The target is Drosophila acylphosphatase: MSEAKAEAKAETKGMVMMSCDFQIKGQIPKEAFELFAAAQAQILGLRGYIMQVSENCFQGQLQGPQLVIETFKQVILSVAEYVAAVKEFVITNLTAIQECSYKTFEVKSTDDCDPQCATTAEPKAQDEPH

The starting antibody Fv (chains H: and L:, each numbered sequentially; target residues take no prefix) is: VH: EVKLEESGGGLVQPGGSMKLSCVASGFKFGLHKKNWVRQSPEKGLEWVAEIEYQGSKYVTYYAESVKGRFTISSDKSKRSVYLQMNNLRAEDTGIYFCSLLNVVLNYWGQGTLVTVSS VL: QAVVTQESALTTSPGETVTLTCRSSTGAITRYHAVNWVQEKPDHLFTGLIGGLSIRMPGVPARFSGSLIGDKAALTITGAQTDDEAIYFCALISLSYKVFGGGTKLTVL

Co-folded model of the target and the binder:
Amino acid sequence: MSEAKAEAKAETKGMVMMSCDFQIKGQIPKEAFELFAAAQAQILGLRGYIMQVSENCFQGQLQGPQLVIETFKQVILSVAEYVAAVKEFVITNLTAIQECSYKTFEVKSTDDCDPQCATTAEPKAQDEPH
Amino acid sequence: EVKLEESGGGLVQPGGSMKLSCVASGFKFGLHKKNWVRQSPEKGLEWVAEIEYQGSKYVTYYAESVKGRFTISSDKSKRSVYLQMNNLRAEDTGIYFCSLLNVVLNYWGQGTLVTVSS
Amino acid sequence: QAVVTQESALTTSPGETVTLTCRSSTGAITRYHAVNWVQEKPDHLFTGLIGGLSIRMPGVPARFSGSLIGDKAALTITGAQTDDEAIYFCALISLSYKVFGGGTKLTVL
Repeated sequence: MSEAKAEAKAETKGMVMMSCDFQIKGQIPKEAFELFAAAQAQILGLRGYIMQVSENCFQGQLQGPQLVIETFKQVILSVAEYVAAVKEFVITNLTAIQECSYKTFEVKSTDDCDPQCATTAEPKAQDEPH
Repeated sequence: EVKLEESGGGLVQPGGSMKLSCVASGFKFGLHKKNWVRQSPEKGLEWVAEIEYQGSKYVTYYAESVKGRFTISSDKSKRSVYLQMNNLRAEDTGIYFCSLLNVVLNYWGQGTLVTVSS
Repeated sequence: QAVVTQESALTTSPGETVTLTCRSSTGAITRYHAVNWVQEKPDHLFTGLIGGLSIRMPGVPARFSGSLIGDKAALTITGAQTDDEAIYFCALISLSYKVFGGGTKLTVL
């Protein structure tokens, strides 16, 4: 009885809304990668953004269920082996949230300002690691 | 092309120990979760263990049936995944597969037979 | 722990479309779930077909497709071939564990 509830709760835990930062590194020669990644995130119902910060580096935020965030990561790692040479996909600051601060998933330029988070997360301070 | 090649299976007595190995190629070893899955006539396919590199450390997960007896580990420099099996029981008998099994990936090795019998 | 249920056996003929299903005891399978499909042929030759509900593994023929049908995950073989005769397993993929179904024996006559 209690084990069945614990297992059901564990599966529901994968549906808890999460927020995280991510960084993708590799020799990814095309700006079209951002459009592809954004389309995949939108299909998965994830919110946030992706931004190319250098020729070999992309950064952004993901908001959604943790299992879906993991699915996005694995899609990028799987497809990128055909189209782009992704070397690294790092997720940091994975945190449970009450509600999403982004309404969609979007592609940003380095000059764009992030939308303000509504309540639970601050927009990332402008810091452009390599 | 993803390749997963298991070895180290064989005959072992109950209470004994055995170490399985899997050499992997065709993917970036540090980026993907690695798993052991076993097949037996009684229980069909059963996930056994998973190892993942998260940031600066390895994270491991085990099926309840093997917790405390089995240890999954990896060696990135050898592109290898290991399963140390201790205090083996007859119900551990089966074919053990190394697998890239996650929310997207679904790759399997050829399997190595483990027989636990008196 | 979830129990994953599949049809025990299905029979089809060459050229026909057949659909195998995968159900979870813990509730509906949704677009937020991950279900993988694997084919077993003699002698214990396992080939991953589908990952993440609908993503076809490289080299897998286009006649294999994964989808959601109602509250179940589904594997559809469009235009079955005699060498598709095999056992097909689905697996519900969670963050910390994986659960396999009992497998469906597909006979192609």

All structures and binding effects described here are computed, and none is measured.

Problem: Relative to the starting design, our first reference, would H:L105->V with L:R31->Y be expected to raise or lower binding?

Solution: Lower it, most likely. H:L105 grazes Q74 and S78, and L:R31 lightly touches I43, L44 and G45. The variant has no reliable pose, and these faint contacts do not explain the loss.

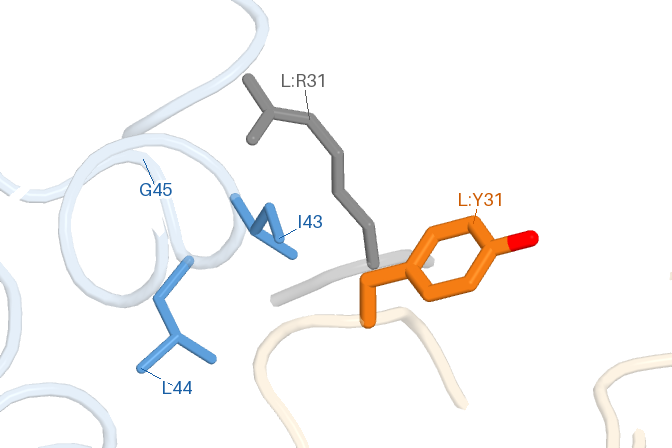
L:R31->Y near I43, L44 and G45, with the old side chain gray, the new one orange and target residues blue. The close-ups each come from a single predicted structure, whose polar contacts are dashed; the description keeps to bonds found in a majority of the models.

Problem: Evaluate the effect of L:Y32->N with L:S94->E on affinity.

Solution: Predicted affinity increases, and this variant becomes the reference. The smaller, polar L:N32 rests against M15 and V68 as tyrosine did, while L:E94 brushes L67 as serine did. The unchanged contacts leave the gain unexplained.

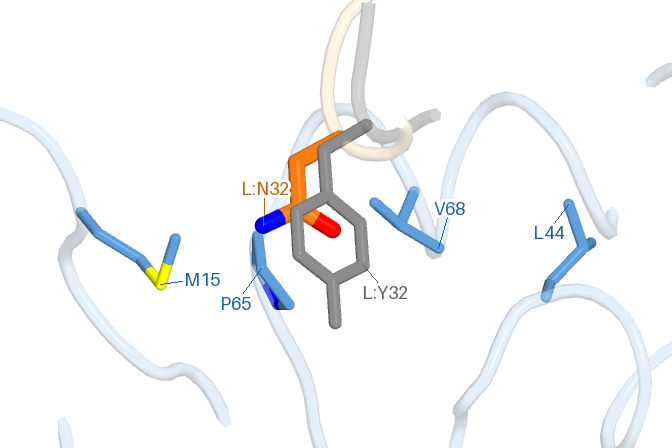
L:Y32->N beside M15, L44, P65 and V68.

Problem: Label the variant with L:R31->E and L:L95->I as gain, loss or neutral for binding.

Solution: Neutral, by prediction, so the reference stays. L:E31 gives up arginine's light touch on I43, L44 and G45. L:I95 keeps leucine's contacts with Q66, L67 and E70, plausibly because the two are similar in size and greasiness.

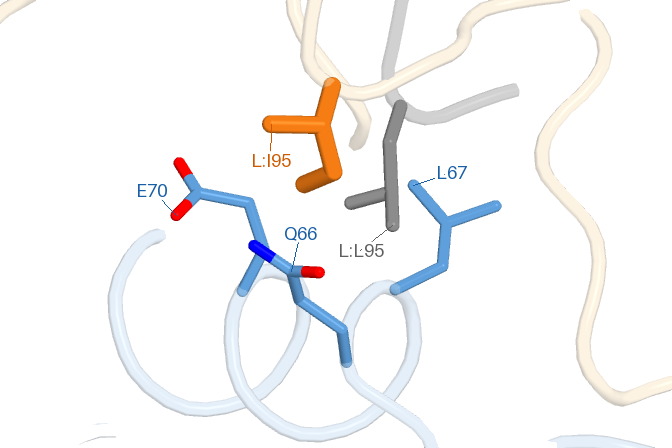
L:L95->I against Q66, L67 and E70.

Problem: Would H:K28->Y with L:R31->Y be expected to raise or lower binding?

Solution: Lower it sharply, most likely. In the reference, H:K28 hydrogen-bonds to the backbone of V86, in a target strand, and L:R31 skims I43 to G45. Rigid rings may be poor substitutes for these flexible, positive side chains, but the variant cannot be placed with confidence.

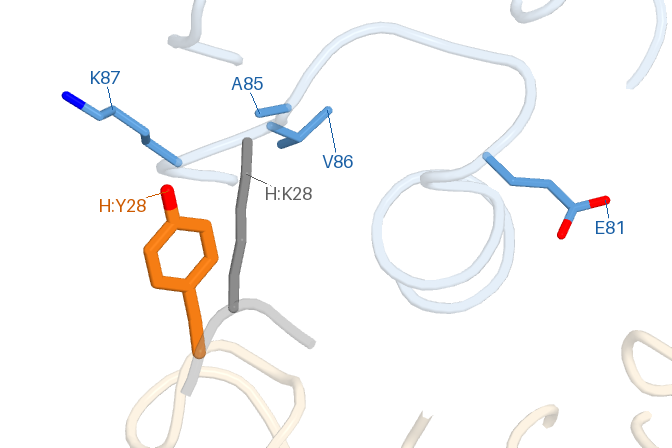
H:K28->Y near E81, A85, V86 and K87.

Problem: Evaluate the effect of H:K28->Y with L:L95->Q on affinity.

Solution: Predicted affinity decreases greatly. The lysine that bonds to V86 is removed, and a polar amide replaces the leucine lying against Q66, L67 and E70. Either could be costly, and no dependable pose emerges.

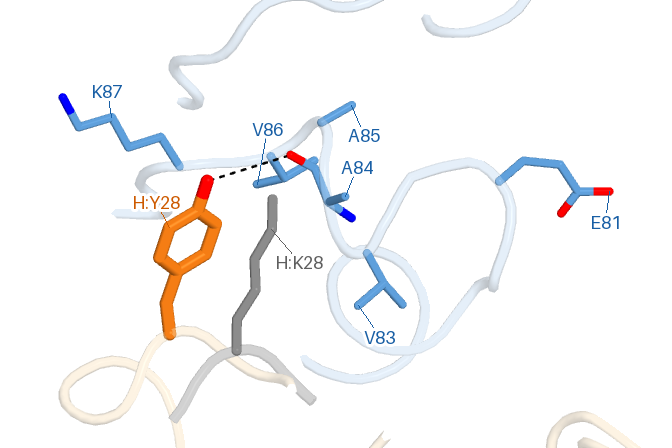
H:K28->Y near E81, V83, A84, A85, V86 and K87.

Problem: Is H:K28->M with L:A34->I a gain, a loss or neutral?

Solution: A large predicted loss, with the binding position uncertain. Methionine has much of lysine's reach but no amine to donate a hydrogen bond to V86. Isoleucine also adds branched bulk where L:A34 just reaches L67, so the blame cannot be assigned.

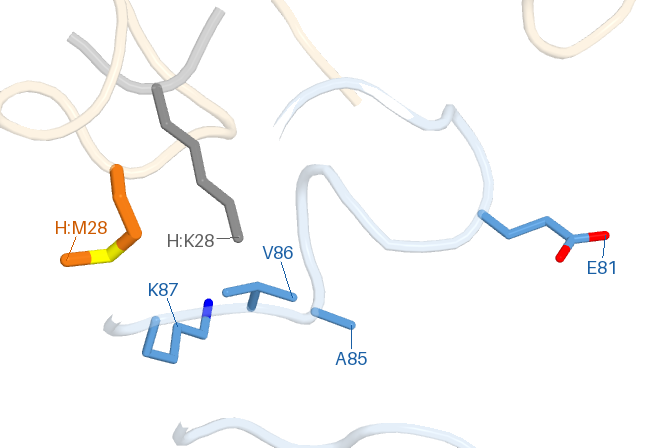
H:K28->M near E81, A85, V86 and K87.

Problem: Should H:H32->I, H:L105->M and L:L95->P together raise or lower binding?

Solution: Lower it substantially, most likely. In the reference, H:H32 leans on L77, H:L105 grazes S78, and L:L95 covers Q66, L67 and E70. Proline might shrink that last contact and distort CDR-L3, though there is no trustworthy pose to check.

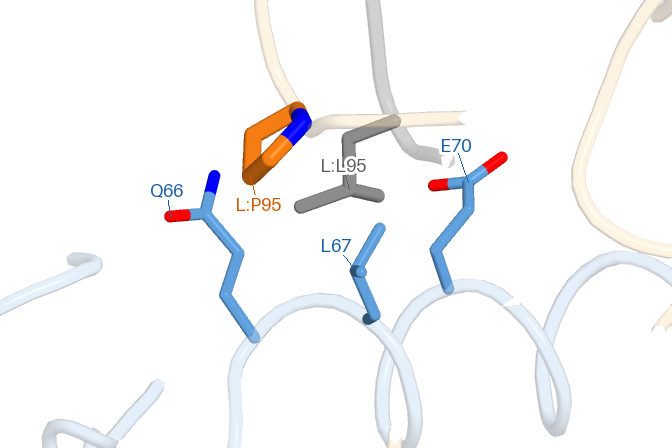
L:L95->P beside Q66, L67 and E70.

Problem: Evaluate the effect of H:N102->K, H:L105->F and L:N32->Y on affinity.

Solution: Computed affinity falls steeply. H:N102 lies against Q74 and hydrogen-bonds to it, H:L105 is at the edge of S78, and L:N32 meets M15 and V68. All three replacements are larger, so crowding is conceivable, but the modelled complex is too uncertain to tell.

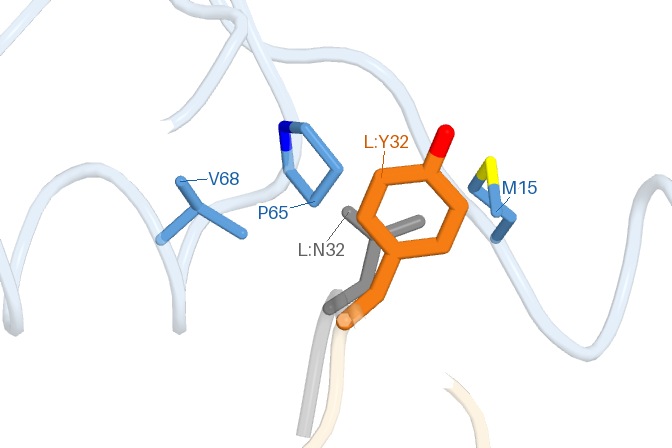
L:N32->Y near M15, P65 and V68, with the variant laid onto the earlier design's pose.

Problem: Label H:L31->G with L:L95->F as gain, loss or neutral.

Solution: Loss, and predicted to be large, so the reference again stays. Glycine removes the leucine side chain that meets L77, while phenylalanine may be too broad for the spot beside Q66, L67 and E70. Without a convincing pose, both remain inferences.

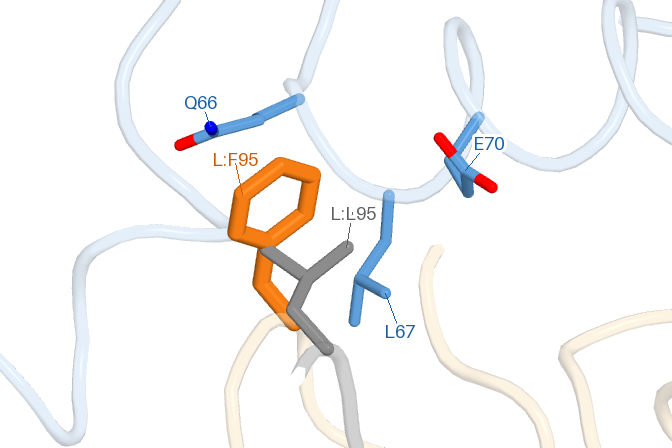
L:L95->F beside Q66, L67 and E70.

Problem: Would H:Q54->D, H:V103->T and L:A34->M together be expected to raise or lower binding?

Solution: Raise it, most likely, and all three carry into the new reference. H:V103 touched L67, E70, T71 and Q74. Threonine, similar in shape but bearing a hydroxyl, keeps L67 and T71 and adds a hydrogen bond to T71. The long, flexible L:M34 settles against L67 and T71, where alanine only brushed L67. Position H:54 has no lasting contact before or after. A closer fit on this helix probably helps, though no single change can be credited.

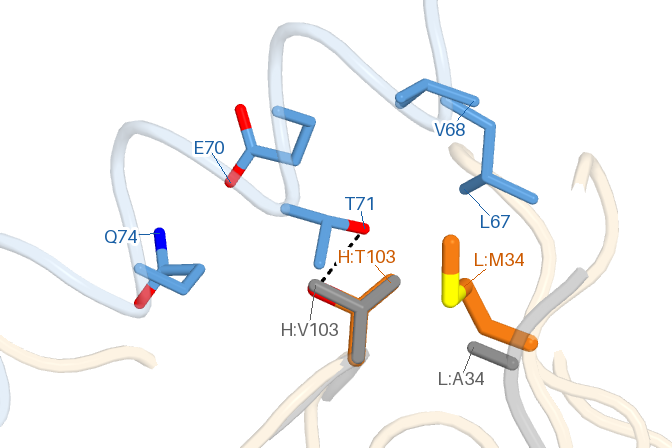
H:V103->T and L:A34->M among L67, V68, E70, T71 and Q74.

Problem: Evaluate the effect of H:S56->G with L:S96->E on affinity.

Solution: Modelled affinity increases, making this variant the reference. Neither serine held a steady contact, nor does H:G56, but the negative L:E96 lies against the positive K13 and forms a salt bridge. Elsewhere, L:L95 reaches K13, the L:Q1 backbone hydrogen-bonds to E11, and the H:K28 bond to the V86 backbone reappears. The charge pair is the likeliest explanation, although it is not tested alone.

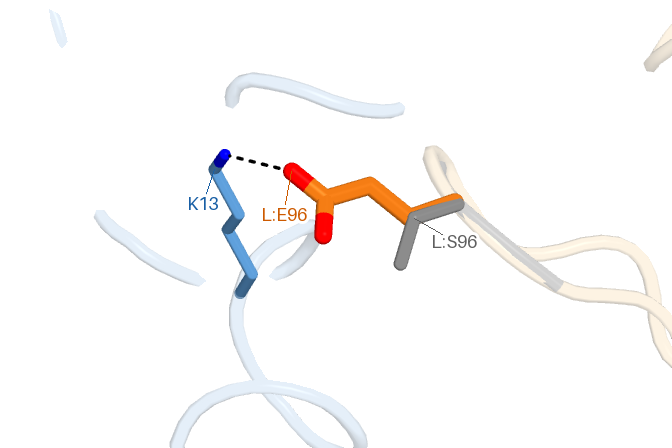
L:S96->E beside K13, with the old binder laid onto the new pose.

Problem: Is H:G30->L with H:N102->S a gain, a loss or neutral?

Solution: Predicted neutral, and the reference is kept. Position H:30 stays without a stable contact. The shorter H:S102 still touches Q74 but loses asparagine's hydrogen bond, suggesting that this bond contributes little.

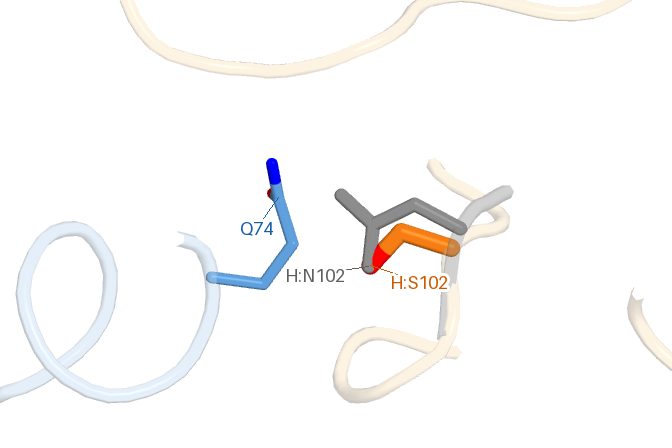
H:N102->S beside Q74.

Problem: Would H:N102->S with L:L53->T be expected to raise or lower binding?

Solution: Neither; binding would likely be about unchanged, so the reference stands. Serine again keeps the Q74 contact without the hydrogen bond, and neither residue at L:53 engages the target consistently.

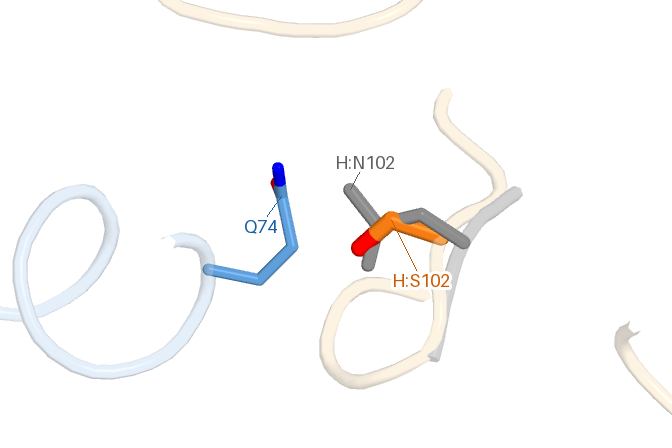
H:N102->S next to Q74.

Problem: Evaluate the effect of H:N102->S with L:E94->P on affinity.

Solution: Predicted affinity decreases, and the variant is set aside. H:S102 behaves as before. L:E94 lightly touched E11, G14 and L67; proline loses G14, and the L:Q1 backbone bond to E11 disappears. Since serine was tolerated in two other pairings, proline is the likelier cause, perhaps by constraining CDR-L3.

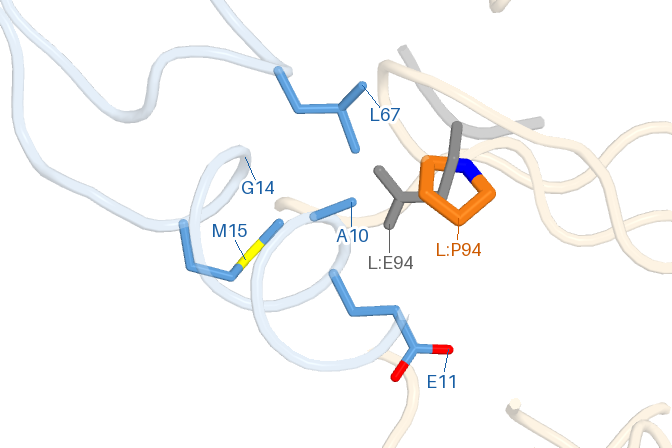
L:E94->P near A10, E11, G14, M15 and L67.

The best design carries H:Q54->D, H:S56->G, H:V103->T, L:Y32->N, L:A34->M, L:S94->E and L:S96->E. It has a confident modelled interface and is predicted to bind far better than the start.

Its sequence is: VH: EVKLEESGGGLVQPGGSMKLSCVASGFKFGLHKKNWVRQSPEKGLEWVAEIEYDGGKYVTYYAESVKGRFTISSDKSKRSVYLQMNNLRAEDTGIYFCSLLNTVLNYWGQGTLVTVSS VL: QAVVTQESALTTSPGETVTLTCRSSTGAITRNHMVNWVQEKPDHLFTGLIGGLSIRMPGVPARFSGSLIGDKAALTITGAQTDDEAIYFCALIELEYKVFGGGTKLTVL

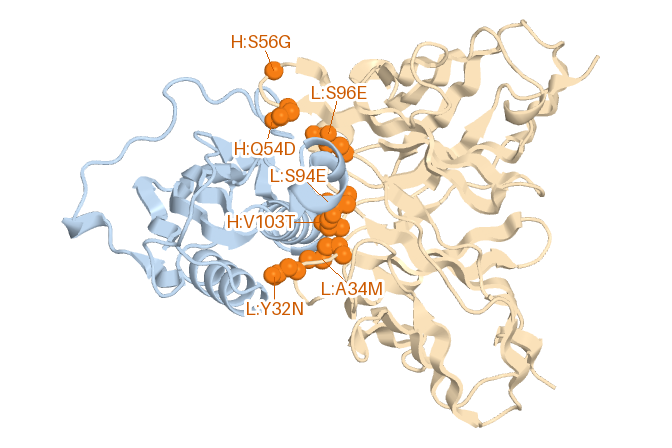
The final complex, with the target pale blue, the binder pale orange and side chains that differ from the start as orange spheres.

The predictions favor a close, mostly nonpolar fit along the target helix from Q66 to L77. That means leucine or isoleucine at L:95, methionine at L:34, valine at H:104, and leucine and histidine at H:31 and H:32 against L77. A small polar side chain suits H:102 beside Q74, and L:32 beside P65 and V68.

Around this core, they favor well-placed polar partners: H:T103 for T71, H:K33 for a salt bridge with E70, L:E96 for K13, and H:K28 for the V86 backbone. The light chain's first two residues and L:Y97 add hydrogen bonds to E11.

The predictions argue against replacing H:K28 or H:L105, against tyrosine at L:31, against proline at L:94, and against glutamine, proline or phenylalanine at L:95. Each of these appears only alongside other changes, so its individual cost remains uncertain.